# Designing a nanobody against histone H1-like protein Hc1

The target is histone H1-like protein Hc1 from Bacteroidota.

Target sequence: MKCLVLALESILKDKTINSEVFDRKKRKVMDKFKKVQEVIASVEADVAKFYDNGNAAAGTRVRKAMQDLKVLAQDIRTEVTEKKNSEK

Starting nanobody, numbered sequentially along the chain: QVQLQESGGGLVQAGGSLRLSCAASGSIDGYPLMGWYRQAPGKEREFVAGILLVGVADYADSVKGRFTISRDNDTVYLQMNSLKPEDTAVYYCAALRSYSELYRGRPAYWGQGTQVTVSS

The two are predicted to dock like this:
């Protein structure tokens, strides 16, 4: 990318724009990882209730949480792939 | 097959509040994301808020801090506070399989819509 910017005005403008895009992408990824942590936290007690005590309702909540993690994980995978492709 | 039915729309003065409800019939276990979209006259349908099965939520920037999405199994709610005339639209409930469907505005199912009108 450094070799693509040859004019001083273009370099300054591109640098500013790239910085904003990078910051937005970084915040977006951190937000999604925070959501993964929230999902895990929401069901930690239910894991113990199900595996230790056989609580069926807790087991259902664990399954729902895992489905949410699947959706979040796929979204993160897609975003990482798109970021890698945009850097080529 | 899933059917979605919205309720709770109406006329309200600016600064007021409304609570929308969306009841799903059928099994929504395959649709972990549910959400709300809105369409103002002459505009494209736009994302408002989304929620995962365990209650983790997302909001459009234009409604953050004013709207709260919540969920109780097959029923999704949208609490709308500090309403503005710009919030006037038909609000649609949606059921989605993925964030890709959410970003593209192409959910698996739409509700029929409920009108929200905010007068100044």
């Amino acid at each position: 990318m450094k070799c693509l910017v040859l004019a001083l005005e273009s370099i300054l403008k591109d640098k500013t724009i790239n910085s904003e895009v990078f910051d937005r992408k970084k915040r977006k990824v951190m937000d999604k990882f925070k959501k993964v942590q929230e999902v895990i936290a929401s069901v930690e007690a239910d894991v113990a209730k199900f595996y230790d005590n056989g609580n069926a309702a807790a087991g259902t909540r664990v399954r729902k949480a895992m489905q949410d993690l699947k959706v979040l994980a796929q979204d993160i995978r897609t975003e990482v792939t798109e970021k890698k492709n945009s850097e080529k | 097959q899933v059917q979605l039915q919205e309720s709770g729309g109406g006329l309200v003065q600016a600064g007021g509040s409304l609570r929308l409800s969306c009841a799903a019939s059928g099994s929504i276990d395959g649709y972990p994301l549910m959400g709300w979209y809105r369409q103002a006259p002459g505009k494209e349908r736009e994302f408002v808020a989304g929620i995962l099965l365990v209650g983790v939520a997302d909001y459009a920037d234009s409604v953050k801090g004013r709207f709260t999405i919540s969920r109780d199994n097959d029923t999704v709610y949208l609490q709308m506070n500090s309403l503005k005339p710009e919030d006037t639209a038909v609000y649609y409930c949606a059921a989605l399989r993925s964030y890709s469907e959410l970003y593209r505005g192409r959910p698996a199912y739409w509700g029929q819509g409920t009108q929200v009108t905010v007068s100044s």

All structures and binding effects here are a model's predictions, presumably reasonable guesses, and none is measured.

## The CDR3 and CDR2 loops

Could S98L, in CDR3, cost the binder some of its grip on the target?

Result: Yes, the predicted grip loosens. Binder Ser98 only grazes target Val71, and with leucine the model finds no reliable pose. The larger side chain may crowd the loop. The starting design remains the incumbent, the best so far.

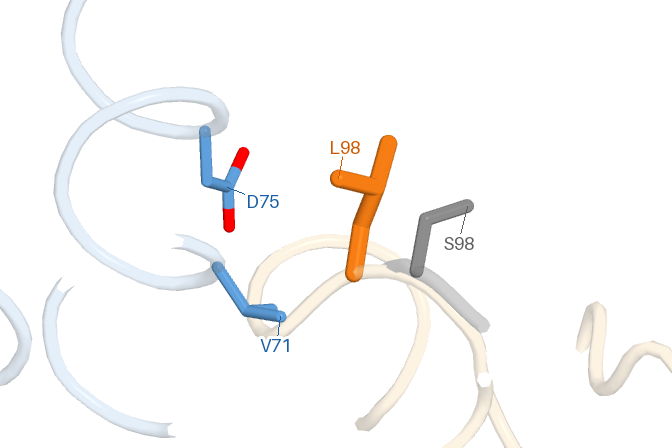
S98L with target Val71 and Asp75; in the close-ups, the old side chain is gray, the new one orange and target residues blue. In every panel, a dashed line is a polar contact in that particular model; the text goes by what most predictions agree on, which may be fewer bonds.

Does V54T, in CDR2, weaken or strengthen the modelled association?

Result: It strengthens it, and this design becomes the incumbent. Binder Val54 rests against target Val39 and Ala65, with a backbone hydrogen bond to target Asp68. Threonine gives up Val39, keeps the rest, and adds packing and a side-chain hydrogen bond to Asp68. A hydroxyl on a valine-sized side chain seems to suit the nearby carboxylate.

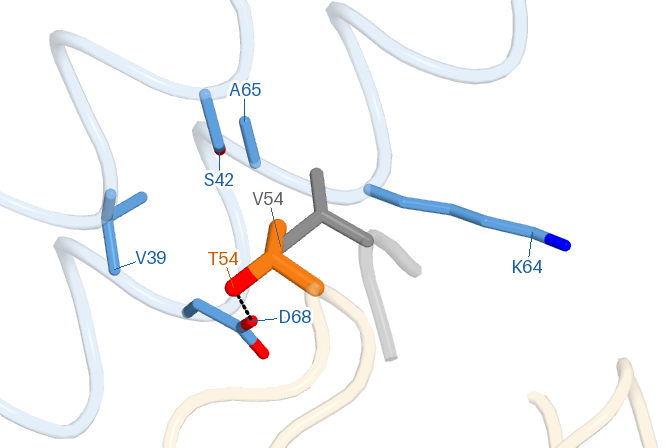
V54T with target Val39, Ala65 and Asp68.

Is S100N, in CDR3, predicted to enhance affinity, reduce it or leave it unchanged?

Result: It reduces it. Binder Ser100 has no lasting contact, whereas asparagine hydrogen-bonds to target Lys32 and Asp75. Among other shifts, however, binder Tyr99 leaves target Val71 and binder Tyr103 loses its hydrogen bond to Asp75. The new bonds may displace more useful contacts, and the incumbent stays.

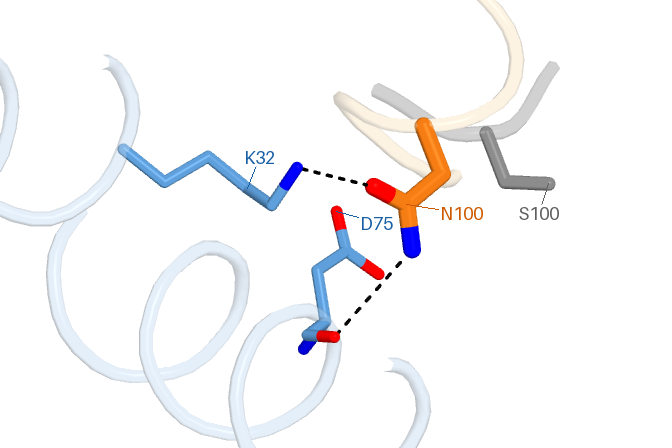
S100N with target Lys32 and Asp75, the old binder laid onto the new pose.

## Packing sites across the loops

Could P32A, in CDR1, loosen the binder's hold?

Result: Yes, the modelled hold loosens, so Pro32 stays. Its ring lies against target Gln67 and Val71, while alanine makes no steady contact. Binder Tyr99 also loses Val71, and binder Tyr103 its bond to target Asp75. Proline probably supplies both a packing surface and a stiffer loop.

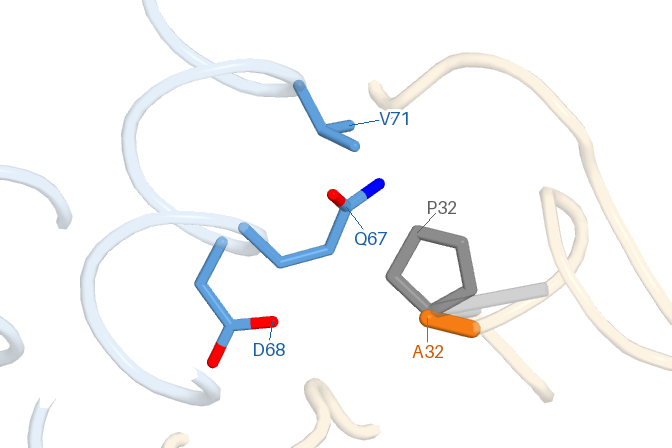
P32A with target Gln67, Asp68 and Val71.

Does V56W, in CDR2, make the predicted association weaker or stronger?

Result: Much weaker, and valine is kept. Both side chains pack against target Lys35, so the contacts do not explain the loss. Tryptophan's bulky rings may be hard to accommodate here.

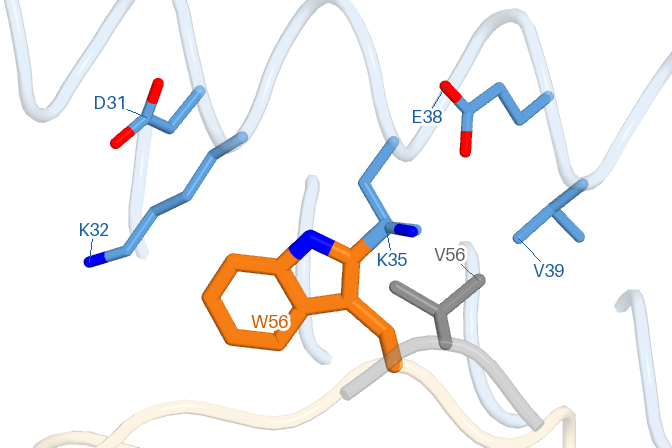
V56W with target Lys35, Glu38 and Val39.

How would you categorise Y99A, in CDR3: affinity-enhancing, affinity-reducing or affinity-neutral?

Result: Strongly affinity-reducing in the prediction. Binder Tyr99 spans target Val71, Leu72 and Asp75, and with alanine no convincing complex emerges. A lone methyl group presumably cannot reach across that patch. The incumbent stands.

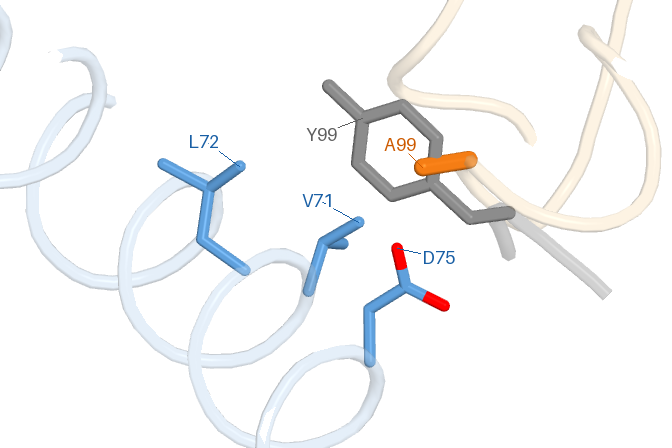
Y99A with target Val71, Leu72 and Asp75.

## Around target Asp68 and Asp75

Could L53Q, in CDR2, cost the binder some grip?

Result: No, the computed grip tightens, and the new incumbent carries V54T+L53Q. Binder Leu53 packs against target Lys64, Gln67 and Asp68, with a backbone hydrogen bond to Asp68. Glutamine keeps that bond and the packing on Lys64 and Asp68, while adding hydrogen bonds to Gln67, Asp68 and the Lys64 backbone. An amide, which both donates and accepts hydrogen bonds, appears to match this polar stretch of helix better than a hydrocarbon.

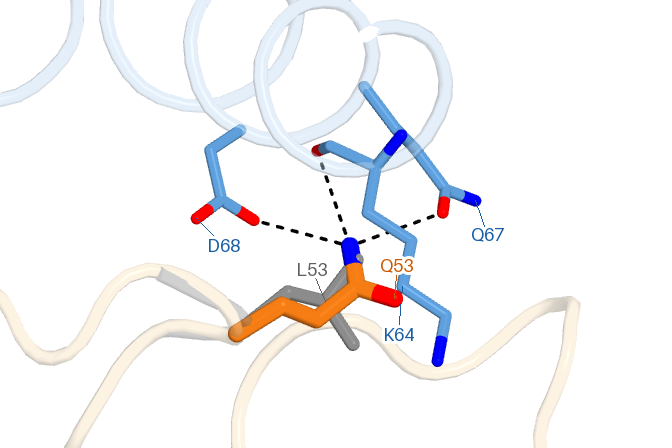
L53Q with target Lys64, Gln67 and Asp68.

Does Y99K weaken or strengthen the association?

Result: Neither, by the prediction, so the incumbent keeps tyrosine. Lysine gives up target Val71 and Leu72 but still packs on Asp75, and the backbone of binder Ala57 gains a hydrogen bond to target Lys35. A positive charge near Asp75 may offset the lost packing, although no salt bridge appears.

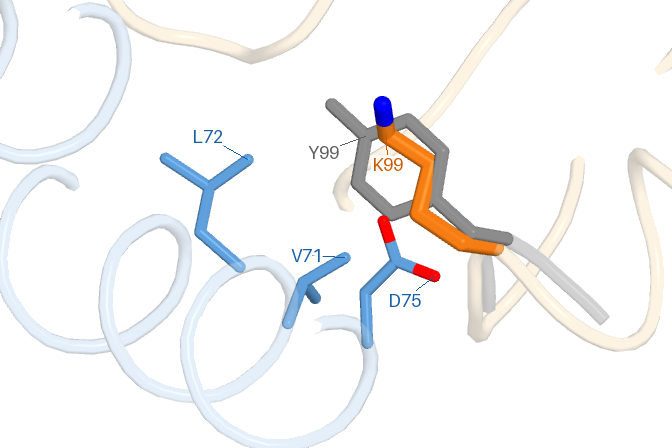
Y99K with target Val71, Leu72 and Asp75.

Is L52F, in CDR2, expected to raise affinity, lower it or have no effect?

Result: It lowers it sharply, and leucine stays. Binder Leu52 sits against target Asp68 and Leu72, and phenylalanine touches both plus Val71. But the neighbouring contacts rearrange: binder Pro32 stops packing on target Gln67, and binder Gln53 on Asp68. The ring may be too large for this central spot.

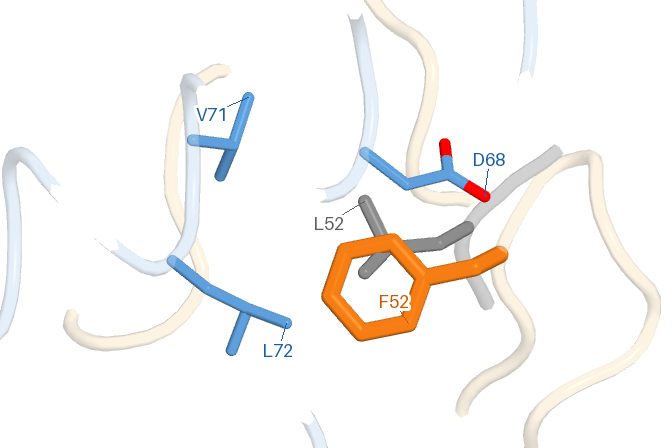
L52F with target Asp68, Val71 and Leu72.

Could T54R loosen the grip on the target?

Result: No, the predicted grip stays about the same, and threonine is retained. Arginine keeps the packing on target Ala65 and the backbone bond to target Asp68. It trades threonine's other Asp68 contacts for hydrogen bonds to target Ser42, apparently an even exchange.

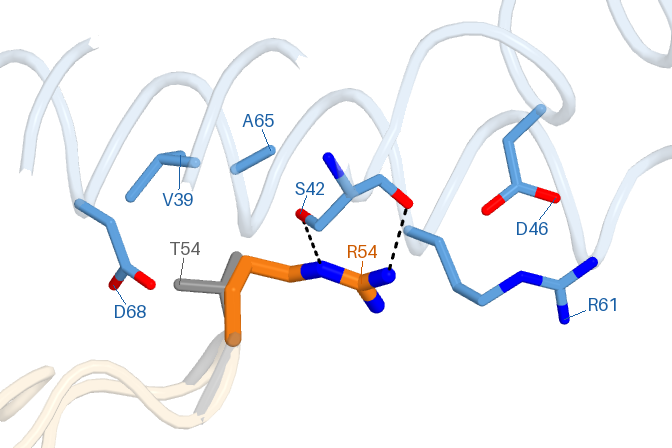
T54R with target Ser42, Ala65 and Asp68.

Does L52R strengthen or weaken the modelled association?

Result: It weakens it greatly, leaving the incumbent in place. Leucine's packing on target Asp68 and Leu72 gives way to a complex the model cannot settle on. Arginine could in principle pair with Asp68, but a long, charged side chain probably fits poorly beside Leu72.

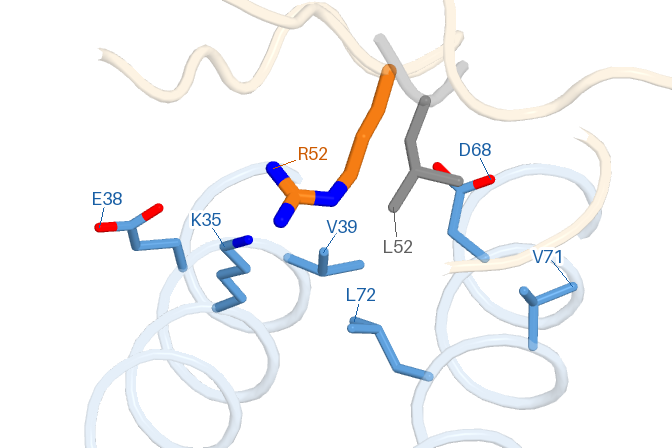
L52R with target Asp68, Val71 and Leu72.

Where does Y99F belong: affinity-enhancing, affinity-reducing or affinity-neutral?

Result: It is predicted to be affinity-reducing and is set aside. Phenylalanine packs on target Val71, Leu72 and Asp75 just as tyrosine does, yet binder Tyr103 loses its hydrogen bond and packing with Asp75. Tyrosine's hydroxyl may help organise this corner. Given how lysine fares, a long side chain with a polar tip may matter more than the ring.

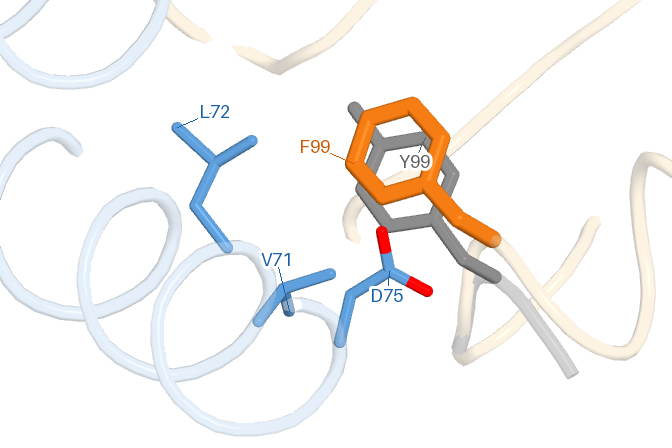
Y99F with target Val71, Leu72 and Asp75.

## The rim and the centre

Could G30E, in CDR1, cost the binder any of its hold?

Result: No, the computed hold is much as before. Glycine and glutamate both merely brush target Gln67, so the added charge probably points into solvent. The incumbent keeps Gly30.

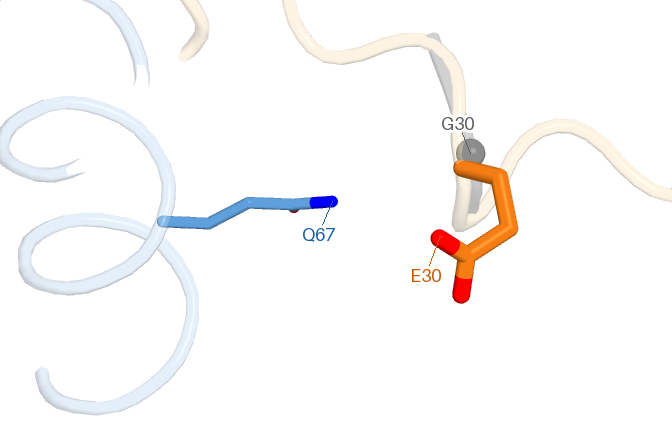
G30E with target Gln67.

Does Y99N make the association weaker or stronger?

Result: Weaker in the model, so tyrosine stays. Asparagine touches and hydrogen-bonds to target Asp75 but leaves Val71 and Leu72. Binder Leu33 and Leu52 pick up Val71, while binder Tyr103 again loses Asp75. Polarity on a short side chain seems insufficient.

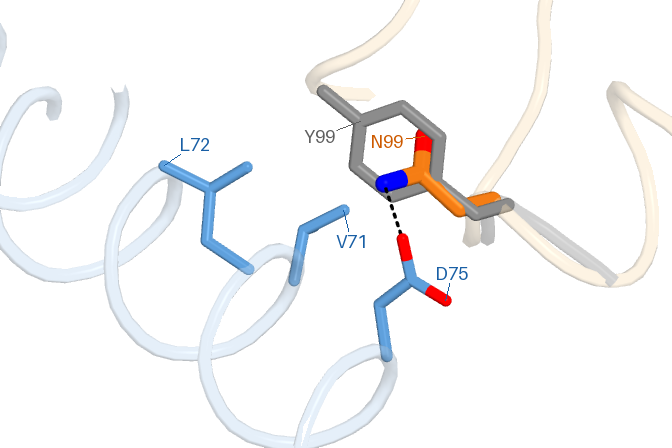
Y99N with target Val71, Leu72 and Asp75.

Is L52D predicted to enhance affinity, reduce it or be neutral?

Result: It reduces it greatly and is dropped. With aspartate replacing the leucine that packs on target Asp68 and Leu72, no dependable pose is found. The carboxylate likely repels Asp68 and offers Leu72 little nonpolar surface.

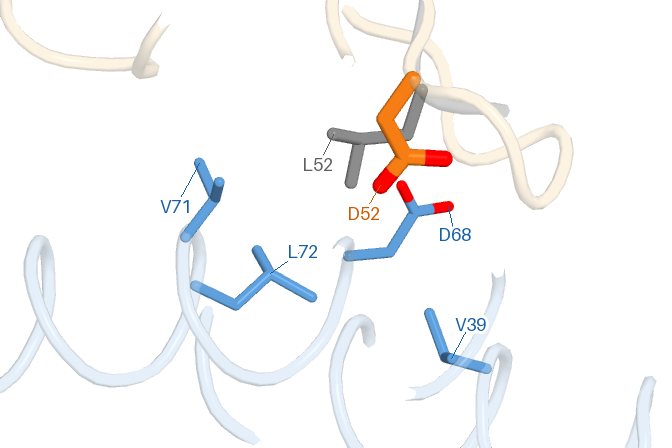
L52D with target Asp68, Val71 and Leu72, the variant laid onto the earlier design's pose.

Could R97K, in CDR3, loosen the binder's grip?

Result: No, the expected grip is about unchanged, and arginine stays. Either side chain makes only glancing contact with target Val71, and the positive charge is conserved.

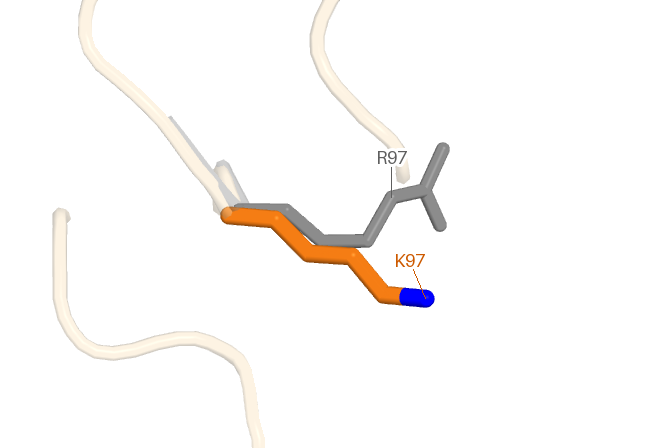
R97K, with no target residue close enough to be drawn.

Does P32S weaken or strengthen the predicted association?

Result: It weakens it greatly, and the incumbent holds. Serine exchanges proline's packing on target Gln67 and Val71 for a hydrogen bond to target Asp68. Among other changes, binder Asp29 loses its backbone bond to Gln67, and binder Gln53 its bond to the target Lys64 backbone. As with alanine, removing the ring seems to unsettle contacts beyond the mutated position.

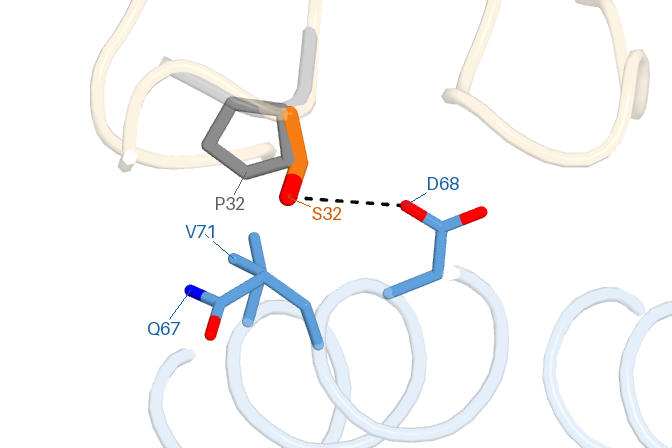
P32S with target Gln67, Asp68 and Val71, the old binder laid onto the new pose.

## The interface as a whole

The best design carries V54T+L53Q. It is predicted to bind far better than the starting nanobody, with moderate confidence in the modelled interface.

Final sequence: QVQLQESGGGLVQAGGSLRLSCAASGSIDGYPLMGWYRQAPGKEREFVAGILQTGVADYADSVKGRFTISRDNDTVYLQMNSLKPEDTAVYYCAALRSYSELYRGRPAYWGQGTQVTVSS

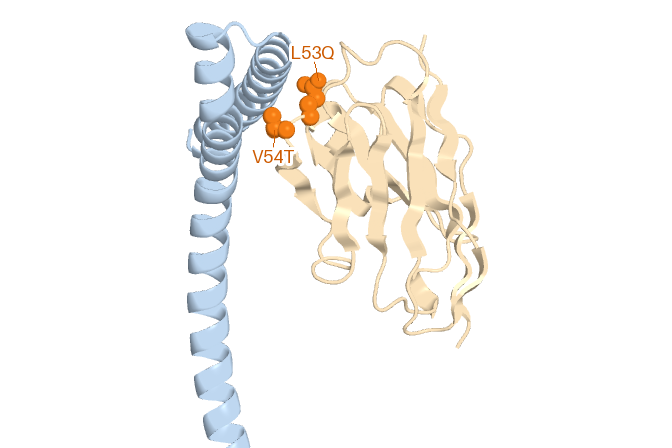
The final complex, with the target pale blue, the binder pale orange and the side chains changed by V54T+L53Q as orange spheres.

What does this target want from a binder? The predictions favor hydrogen-bonding side chains around target Lys64, Gln67 and Asp68: glutamine at binder position 53 and threonine at 54, where arginine does about as well by reaching target Ser42.

Next to these they favor closely fitting nonpolar residues, with binder Leu52 against target Asp68 and Leu72, and binder Pro32 against target Gln67 and Val71. Toward target Asp75, they favor a long, polar-tipped side chain at binder position 99, tyrosine or lysine, with binder Tyr103 keeping its hydrogen bond. Binder Val56 and Asp58 meet target Lys35 through packing and a salt bridge, while binder positions 30 and 97 tolerate the mutations tried.

The predictions argue against charge or an aromatic ring at binder position 52, extra bulk at 56 or 98, alanine or serine at 32, and a short or wholly nonpolar side chain at 99. They also caution against new hydrogen bonds, like those of binder Asn100 or Ser32, that come at the expense of established contacts.